# Reading a Helical Minibinder Interface on a Phosphopantetheinyl Transferase

The target is 4-phosphopantetheinyl transferase from *Deinococcus radiophilus*; enzymes of this family attach the phosphopantetheine arm of coenzyme A to carrier proteins. The binder is a 73-residue helical minibinder. Every structure here is predicted, and each effect comes from comparing the interface scores a model gives to two designs; nothing has been measured.

Target sequence: MTLAEHFTGVALGSPWRGLAWLQRQLPAQVQLTAVQATPGLARRAAERGAARIAAAQATRHRPPNEPSALSCSHSAGWGLALAGPARWRLGADLEYLPTLNARVLHLSLAESAYKAGMGQRRFQPEDYHWQAGCRPGEARVWNVQGDSIPAHWVWEDHFLLTACVQAPEHLTELRPPRKSA

Starting binder sequence: MSEEELYEEYEKQNPEAKEVFELLRKILKNGKSEEKKKKVEKLMKEFKELYRKGEDPMDVIQEMVTLIVEAQQ

Structure prediction before any mutation:
Amino acid sequence: MTLAEHFTGVALGSPWRGLAWLQRQLPAQVQLTAVQATPGLARRAAERGAARIAAAQATRHRPPNEPSALSCSHSAGWGLALAGPARWRLGADLEYLPTLNARVLHLSLAESAYKAGMGQRRFQPEDYHWQAGCRPGEARVWNVQGDSIPAHWVWEDHFLLTACVQAPEHLTELRPPRKSA
Amino acid sequence: MSEEELYEEYEKQNPEAKEVFELLRKILKNGKSEEKKKKVEKLMKEFKELYRKGEDPMDVIQEMVTLIVEAQQ
């Protein structure tokens, strides 16, 4: 459950426009989907159900004989899924964010990186840092070991979406980024 | 149409942008970095040009959001 759902009721806005924009920034081999949860008293269960439906929809765009990598998230009555080819590193995060907040962006990018396999045994957001890339919403996220992953993010209509996506071919680069946290 | 009227017209149809524009104006008014102020002015000009052409300003708005995030850090 998001803080907004516990204190103020229904979320403002939707993730649709942000999702559409973010999809255009990501590699063509991956698919984002979002599903609105059925309103009700069991909000977290409904949100997890929406995320599961989003995952099914996202994998529908993939060849039926091939396994998929998946990452799911939910927030404020919505489920999100990111699907792509197996062995790709994928992480996605959805946050209801009615007021732009850099700390939440950092947490969301860190969560997406963690889910994409950048994590230690325990998620610790302070183990990550990020830098903006050359294009809007472009980023790169580092962990404390100096490994990094490309990321994209968008804030629109009260929702923050972040995604970390890396194909295996990008792992042939033998040198980590030169910057430290 | 004046620049202020253009922004007010866009905000009426896209109320989620109001906070973005308010935060950018704070950087212009209260910011200490001349470089950031020049970036804000450039982005506001680019937004205005896209709006007058009837083109989707989402890329520019996301750049504005990025600059605001950088100012919060």

## The starting design and how it sits

In the model, two of the binder's helices carry the interface. Helix 4 does most of the work. Near its start, binder M58 rests against target W21 and E156, while D59 hydrogen-bonds to W21. One turn on, Q62 lies against W21 and V154 and hydrogen-bonds to the backbone of W155, and E63 touches P136. Further along come the hydrophobic residues: V65 meets L100, W153 and W155; I68 meets L100; and V69 meets L100, A102, L105 and W130. Near the end of the helix, Q72 hydrogen-bonds to the backbone of L100 and A102. This part of the target is rich in tryptophan and leucine, with exposed backbone along its edge.

Helix 2 makes a smaller, more polar contact. Binder E16 forms a salt bridge with target R17, but it also sits near two acids, E156 and D157. E19 touches T99, and V20 rests against W155.

This starting design is the first reference. Each step changes one or two residues of the current reference, and a variant replaces it only if it scores higher.

## The far part of helix 4: I68 and Q72

The first step is I68V. I68 sits on helix 4 with its side chain against target L100, and the substitution trims that side chain while keeping it hydrophobic and branched. The variant scores below the reference, which stays in place. V68 still touches L100, so the kind of contact survives; the likely cost is the smaller surface valine offers to leucine.

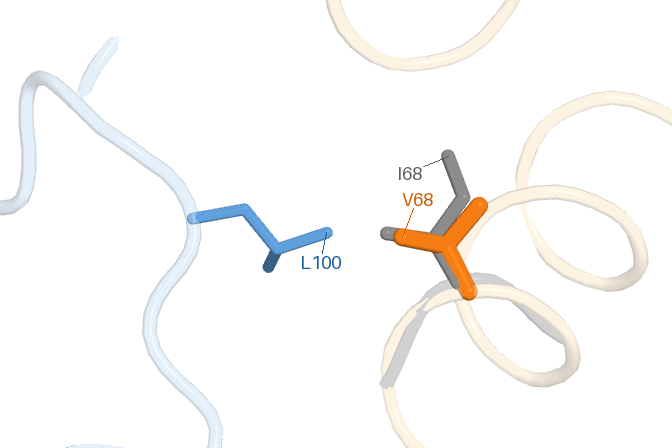
I68V beside target L100, with the old side chain in gray, the new one in orange and the target residue in blue. Dashes in these pictures mark polar contacts in a single prediction; the text follows the consensus of the predictions, so the two can differ.

The next step, Q72N, shortens a side chain but keeps its amide group. Q72 hydrogen-bonds to the backbone of L100 and A102 and also rests against A102. With asparagine there, the modelled interaction gets much weaker, and the reference is unchanged. N72 makes no steady contact with the target, although binder E19, over on helix 2, picks up a hydrogen bond to the backbone of L100. The probable reason is length: asparagine has the right polarity but seems too short to reach.

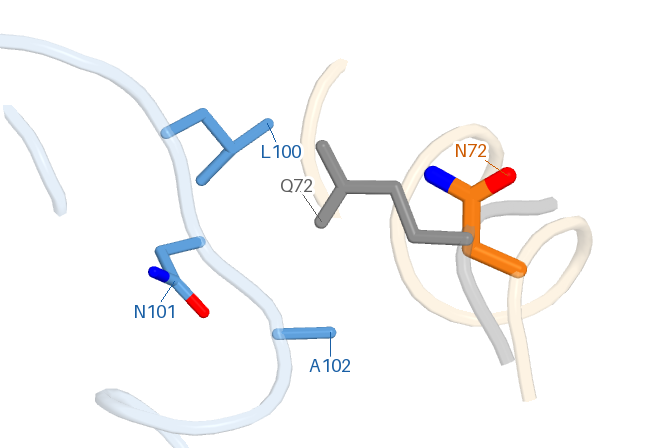
Q72N near target residues L100, N101 and A102.

## Helix 4 from M58 to Q73, with E19 opposite

This step pairs two substitutions, M58N/V65Y. M58 touches W21 and E156, and V65 sits among L100, W153 and W155. The pair scores far below the reference, which is kept. The model no longer places either new side chain with confidence, so there are no new contacts to read. One substitution removes a hydrophobic side chain and the other enlarges one, and either could be responsible; the step cannot say which.

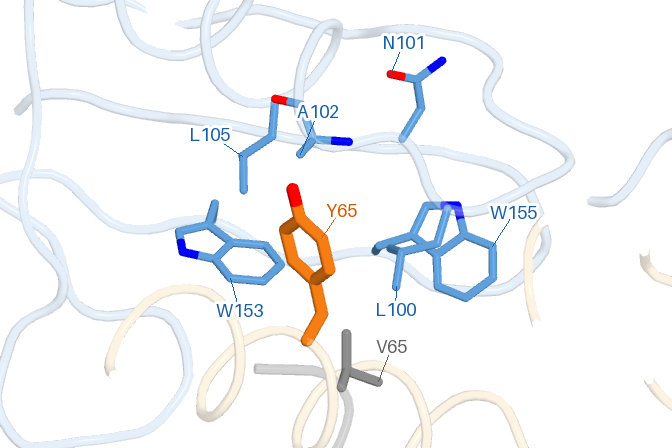
V65Y near target residues L100, N101, A102, L105, W153 and W155.

V69I/Q73S comes next. V69 touches L100, A102, L105 and W130, while Q73, in the loop after the helix, only grazes A102 and W130. The variant scores about level with the reference, so the reference stays. I69 keeps L100, A102 and L105 but no longer meets W130, and S73 still grazes A102. Valine and isoleucine are both branched and hydrophobic, which may be why so little changes, though a small gain at one position could be hiding a small loss at the other.

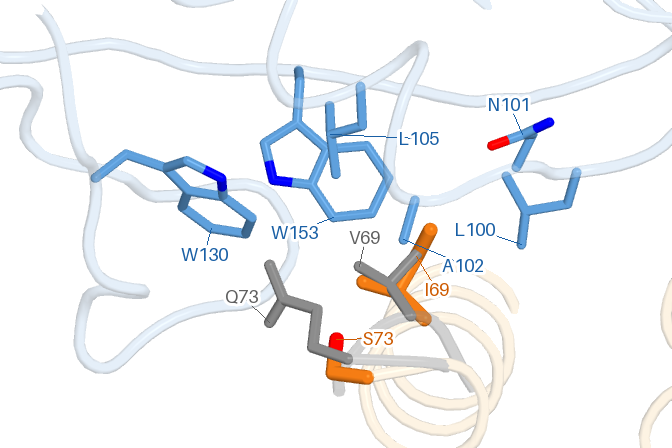
V69I and Q73S near target residues L100, N101, A102, L105, W130 and W153.

The following step, E19T/Q62E, touches both helices. E19 rests against T99 from helix 2. Q62, on helix 4, contacts W21 and V154 and hydrogen-bonds to the backbone of W155. Together the substitutions make the modelled interaction much weaker, and the reference carries on. Neither new residue has a confidently predicted position. Q62E swaps a neutral amide for a negative charge of nearly the same size, which may suit this spot poorly, but E19T changes at the same time and the two effects cannot be separated.

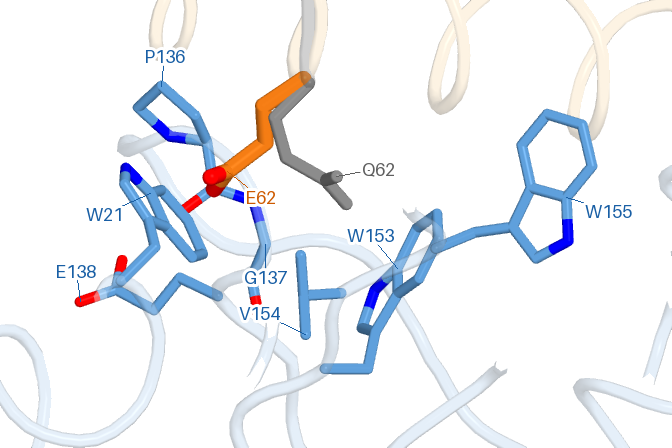
Q62E, laid onto the earlier design's pose, near target residues W21, P136, G137, E138, W153, V154 and W155.

## Helix 4 again: I68, D59, V69 and Q72

I68R returns to the residue that sits against L100, this time replacing a hydrophobic side chain with a long, positively charged one. It scores far below the reference, which does not change. The model gives no reliable placement for R68. A charged group is a poor partner for leucine, and that mismatch is the simplest explanation.

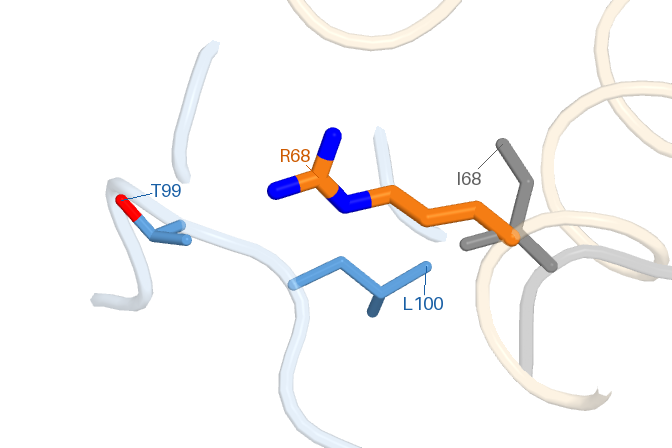
I68R near target residues T99 and L100.

In D59S/Q72E, both substitutions fall on polar contacts. D59 hydrogen-bonds to W21, and Q72 holds the backbone of L100 and A102. The variant scores below the reference, which is retained. S59 keeps the bond to W21 and also touches P136. E72 still bonds to the backbone of A102 and rests against A102, but its bond to L100 is gone. That loss, which accompanies the change from a neutral amide to an acid, is a plausible cause, though D59S may contribute.

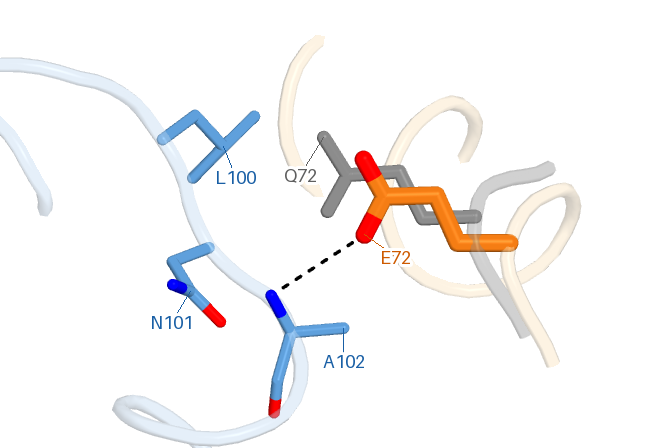
Q72E near target residues L100, N101 and A102.

I68M tests a different hydrophobic shape against L100: a flexible, unbranched side chain in place of a branched one. The modelled interaction gets much weaker, and the reference holds. M68 still touches L100, but its neighbours shift. V65 loses its own contact with L100, and Q72 now rests against N101 instead of A102. Methionine's different shape probably disturbs the packing around it, even though its hydrophobic character is suitable.

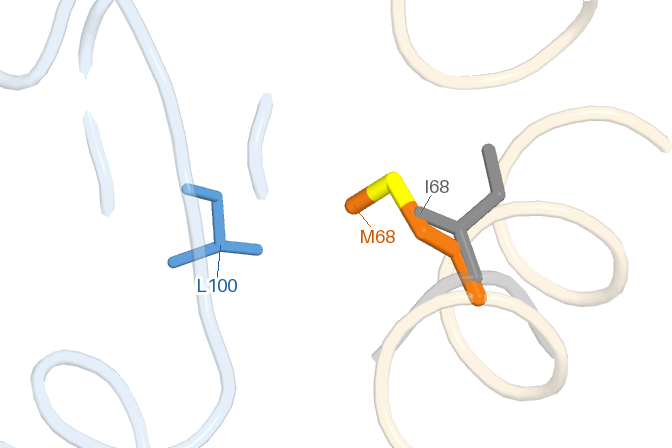
I68M beside target L100.

V69K/Q72D changes two residues near the end of the helix. V69 is surrounded by L100, A102, L105 and W130, and Q72 makes its two backbone hydrogen bonds just beyond. This pair scores far below the reference, which remains. Neither K69 nor D72 is placed with confidence. Lysine puts a charge among hydrophobic neighbours, while aspartate is both shorter than glutamine and charged; each is a reasonable suspect, and the step does not separate them.

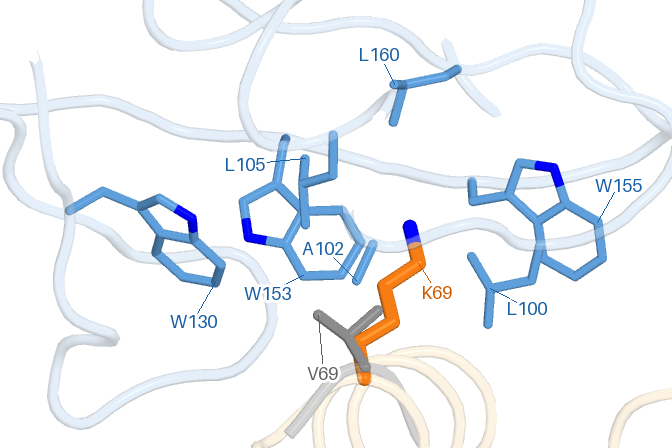
V69K, laid onto the earlier design's pose, near target residues L100, A102, L105, W130, W153, W155 and L160.

## The start of helix 2 and the near part of helix 4

Attention moves to E16 with the pair E16I/E70K. E16 forms the salt bridge with R17, rests against D157 and sits close to the like charges of E156 and D157. E70, on helix 4, only brushes A132. The pair scores far below the reference, which stands. I16 contacts W155, E156 and H158, K70 still only brushes A132, and E19 gains a hydrogen bond to the backbone of L100. A hydrophobic side chain next to charged E156 may be a poor match, but E70K could also play a part.

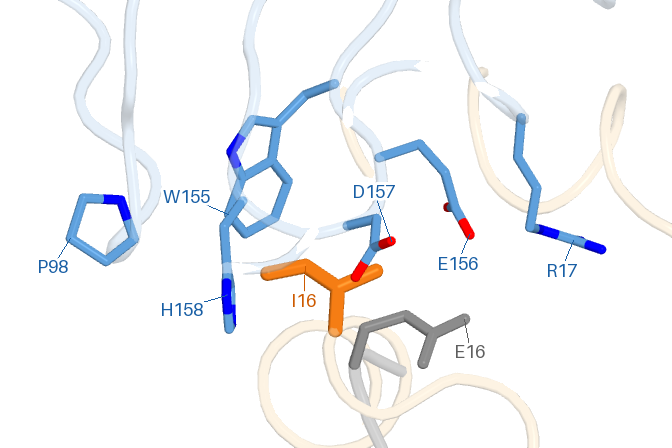
E16I near target residues R17, P98, W155, E156, D157 and H158.

M58Y then replaces a flexible hydrophobic side chain with a larger aromatic one that carries a hydroxyl group. M58 rests against W21 and E156. The variant scores below the reference, so nothing is carried forward. Y58 keeps both contacts and adds a hydrogen bond to E156; elsewhere, E19 bonds to T99 and V69 reaches W153. Against those gains, Q62 loses its contact with V154 and its bond to the backbone of W155. The bulkier ring may be crowding Q62 out of place.

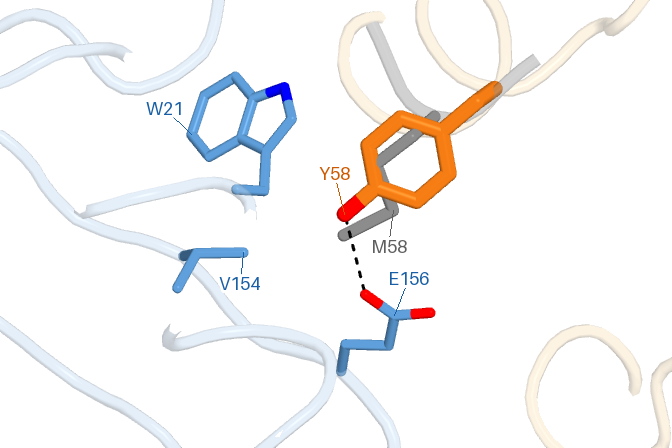
M58Y near target residues W21, V154 and E156.

E16R reverses the charge at the start of helix 2, where E16 pairs with R17 but faces E156 and D157. The modelled interaction gets weaker, and the reference is unchanged. R16 touches D157 and H158, forming a salt bridge with the first and a hydrogen bond with the second. These contacts look favourable for a positive side chain beside an acid, so they do not explain the lower score.

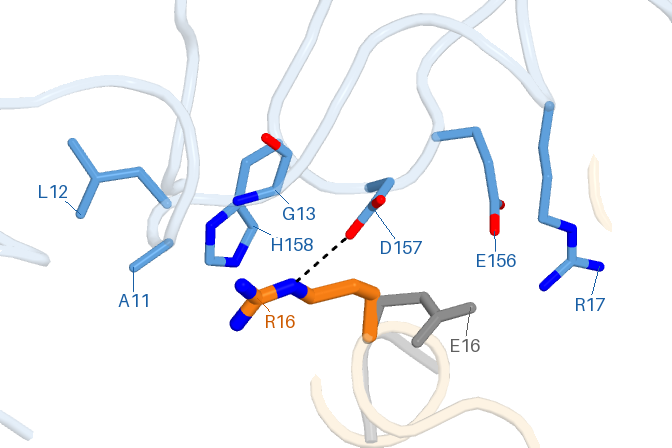
E16R near target residues A11, L12, G13, R17, E156, D157 and H158.

D59E/Q72E again changes the residue bonded to W21 and the one bonded to the backbone of L100 and A102. It scores far below the reference, which persists. Neither glutamate has a confident position. Q72E also appears beside D59S, where the drop is smaller, so in this setting glutamate at 59 looks worse than serine. The extra length of glutamate over aspartate may be what W21's surroundings do not accommodate.

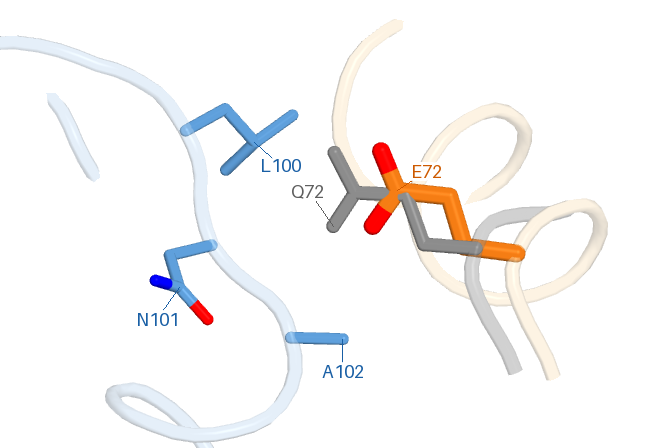
Q72E near target residues L100, N101 and A102.

## The loop leading into helix 2

E16S replaces the acid at the start of helix 2 with a small, neutral, polar residue. E16 has its salt bridge with R17 and its contact with D157, along with the nearby like charges. The variant scores above the reference and becomes the new one. S16 rests against W155 and hydrogen-bonds to the backbone of D157, while E19 gains a bond to the backbone of L100. Relief from like charge may help, but E16R and E16I remove that charge too and score lower, so serine's small size and polarity probably matter as well.

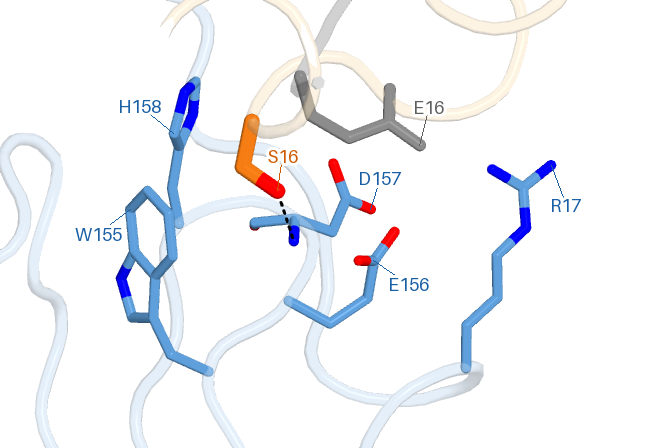
E16S near target residues R17, W155, E156, D157 and H158.

Starting from that design, N14S/P15K changes the two loop residues just before S16. N14 hydrogen-bonds to R17, and P15 makes only marginal contact with D157 and H158. The modelled interaction gets stronger, and the design carrying both substitutions becomes the reference. S14 now hydrogen-bonds to E156. K15 rests against D157, and its backbone hydrogen-bonds to D157 and H158. A positive lysine is a natural neighbour for an acidic aspartate, but the gain belongs to the pair and cannot be divided.

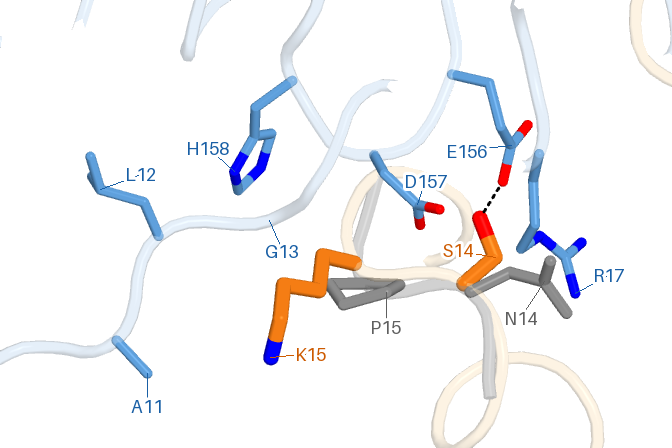
N14S and P15K near target residues A11, L12, G13, R17, E156, D157 and H158.

## Helix 1 and the middle of helix 4

Y7I/V65N combines a residue on helix 1 that has no steady contact with the target and one at the centre of the interface. V65 still sits among L100, W153 and W155. The variant scores far below the reference, which is kept. The model places neither I7 nor N65 with confidence. Asparagine puts a polar group where the partners are largely hydrophobic, which may account for the drop, although Y7I could matter indirectly.

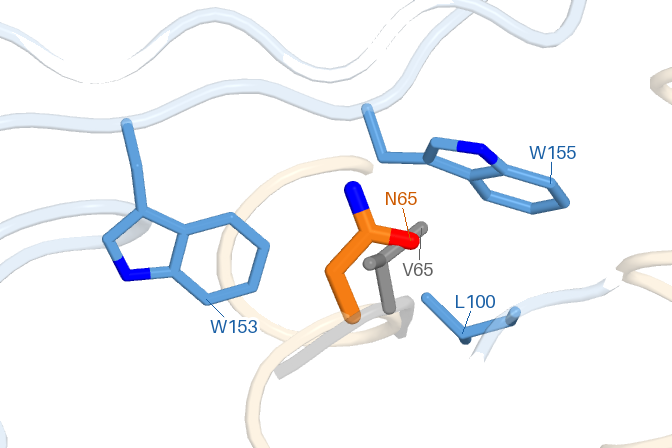
V65N, laid onto the earlier design's pose, near target residues L100, W153 and W155.

The best design overall is therefore the start with N14S, P15K and E16S, and it scores far above the starting design.

Final binder sequence: MSEEELYEEYEKQSKSAKEVFELLRKILKNGKSEEKKKKVEKLMKEFKELYRKGEDPMDVIQEMVTLIVEAQQ

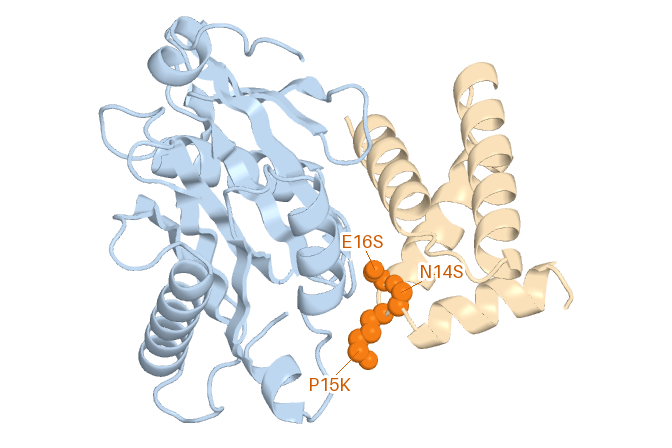
The whole final complex, with the target in pale blue, the binder in pale orange and the side chains that differ from the start as orange spheres.

## What this target wants from a binder

The predictions favor a hydrophobic strip on helix 4 facing L100, L105 and the tryptophans. At 68, where every substitution was tried alone, isoleucine outscores valine, methionine and arginine, so both hydrophobic character and shape seem to count. At 69, valine and isoleucine look interchangeable, while lysine appears only in a pair that falls sharply. At 65, valine is the safe choice; tyrosine and asparagine each belong to a poor pair, so the evidence against them is suggestive. At 58, methionine outscores tyrosine, and asparagine is doubtful for the same reason.

Around that strip, polar side chains need the right length and charge. Glutamine at 72 is well supported: asparagine alone costs a great deal, and the acids appear only in weaker pairs. Aspartate at 59 and glutamine at 62 are best kept, though their alternatives were never tested alone.

Where helix 2 begins, beside target E156, D157 and H158, the predictions favor a small polar residue at 16. Serine scores above glutamate there, while arginine falls short despite its salt bridge. Just before it, serine at 14 and lysine at 15 help as a pair. The main things to avoid are charge against L100, side chains too short to reach the target's backbone, and the assumption that one more visible contact must mean stronger predicted binding: M58Y and E16R both gain hydrogen bonds and still score lower.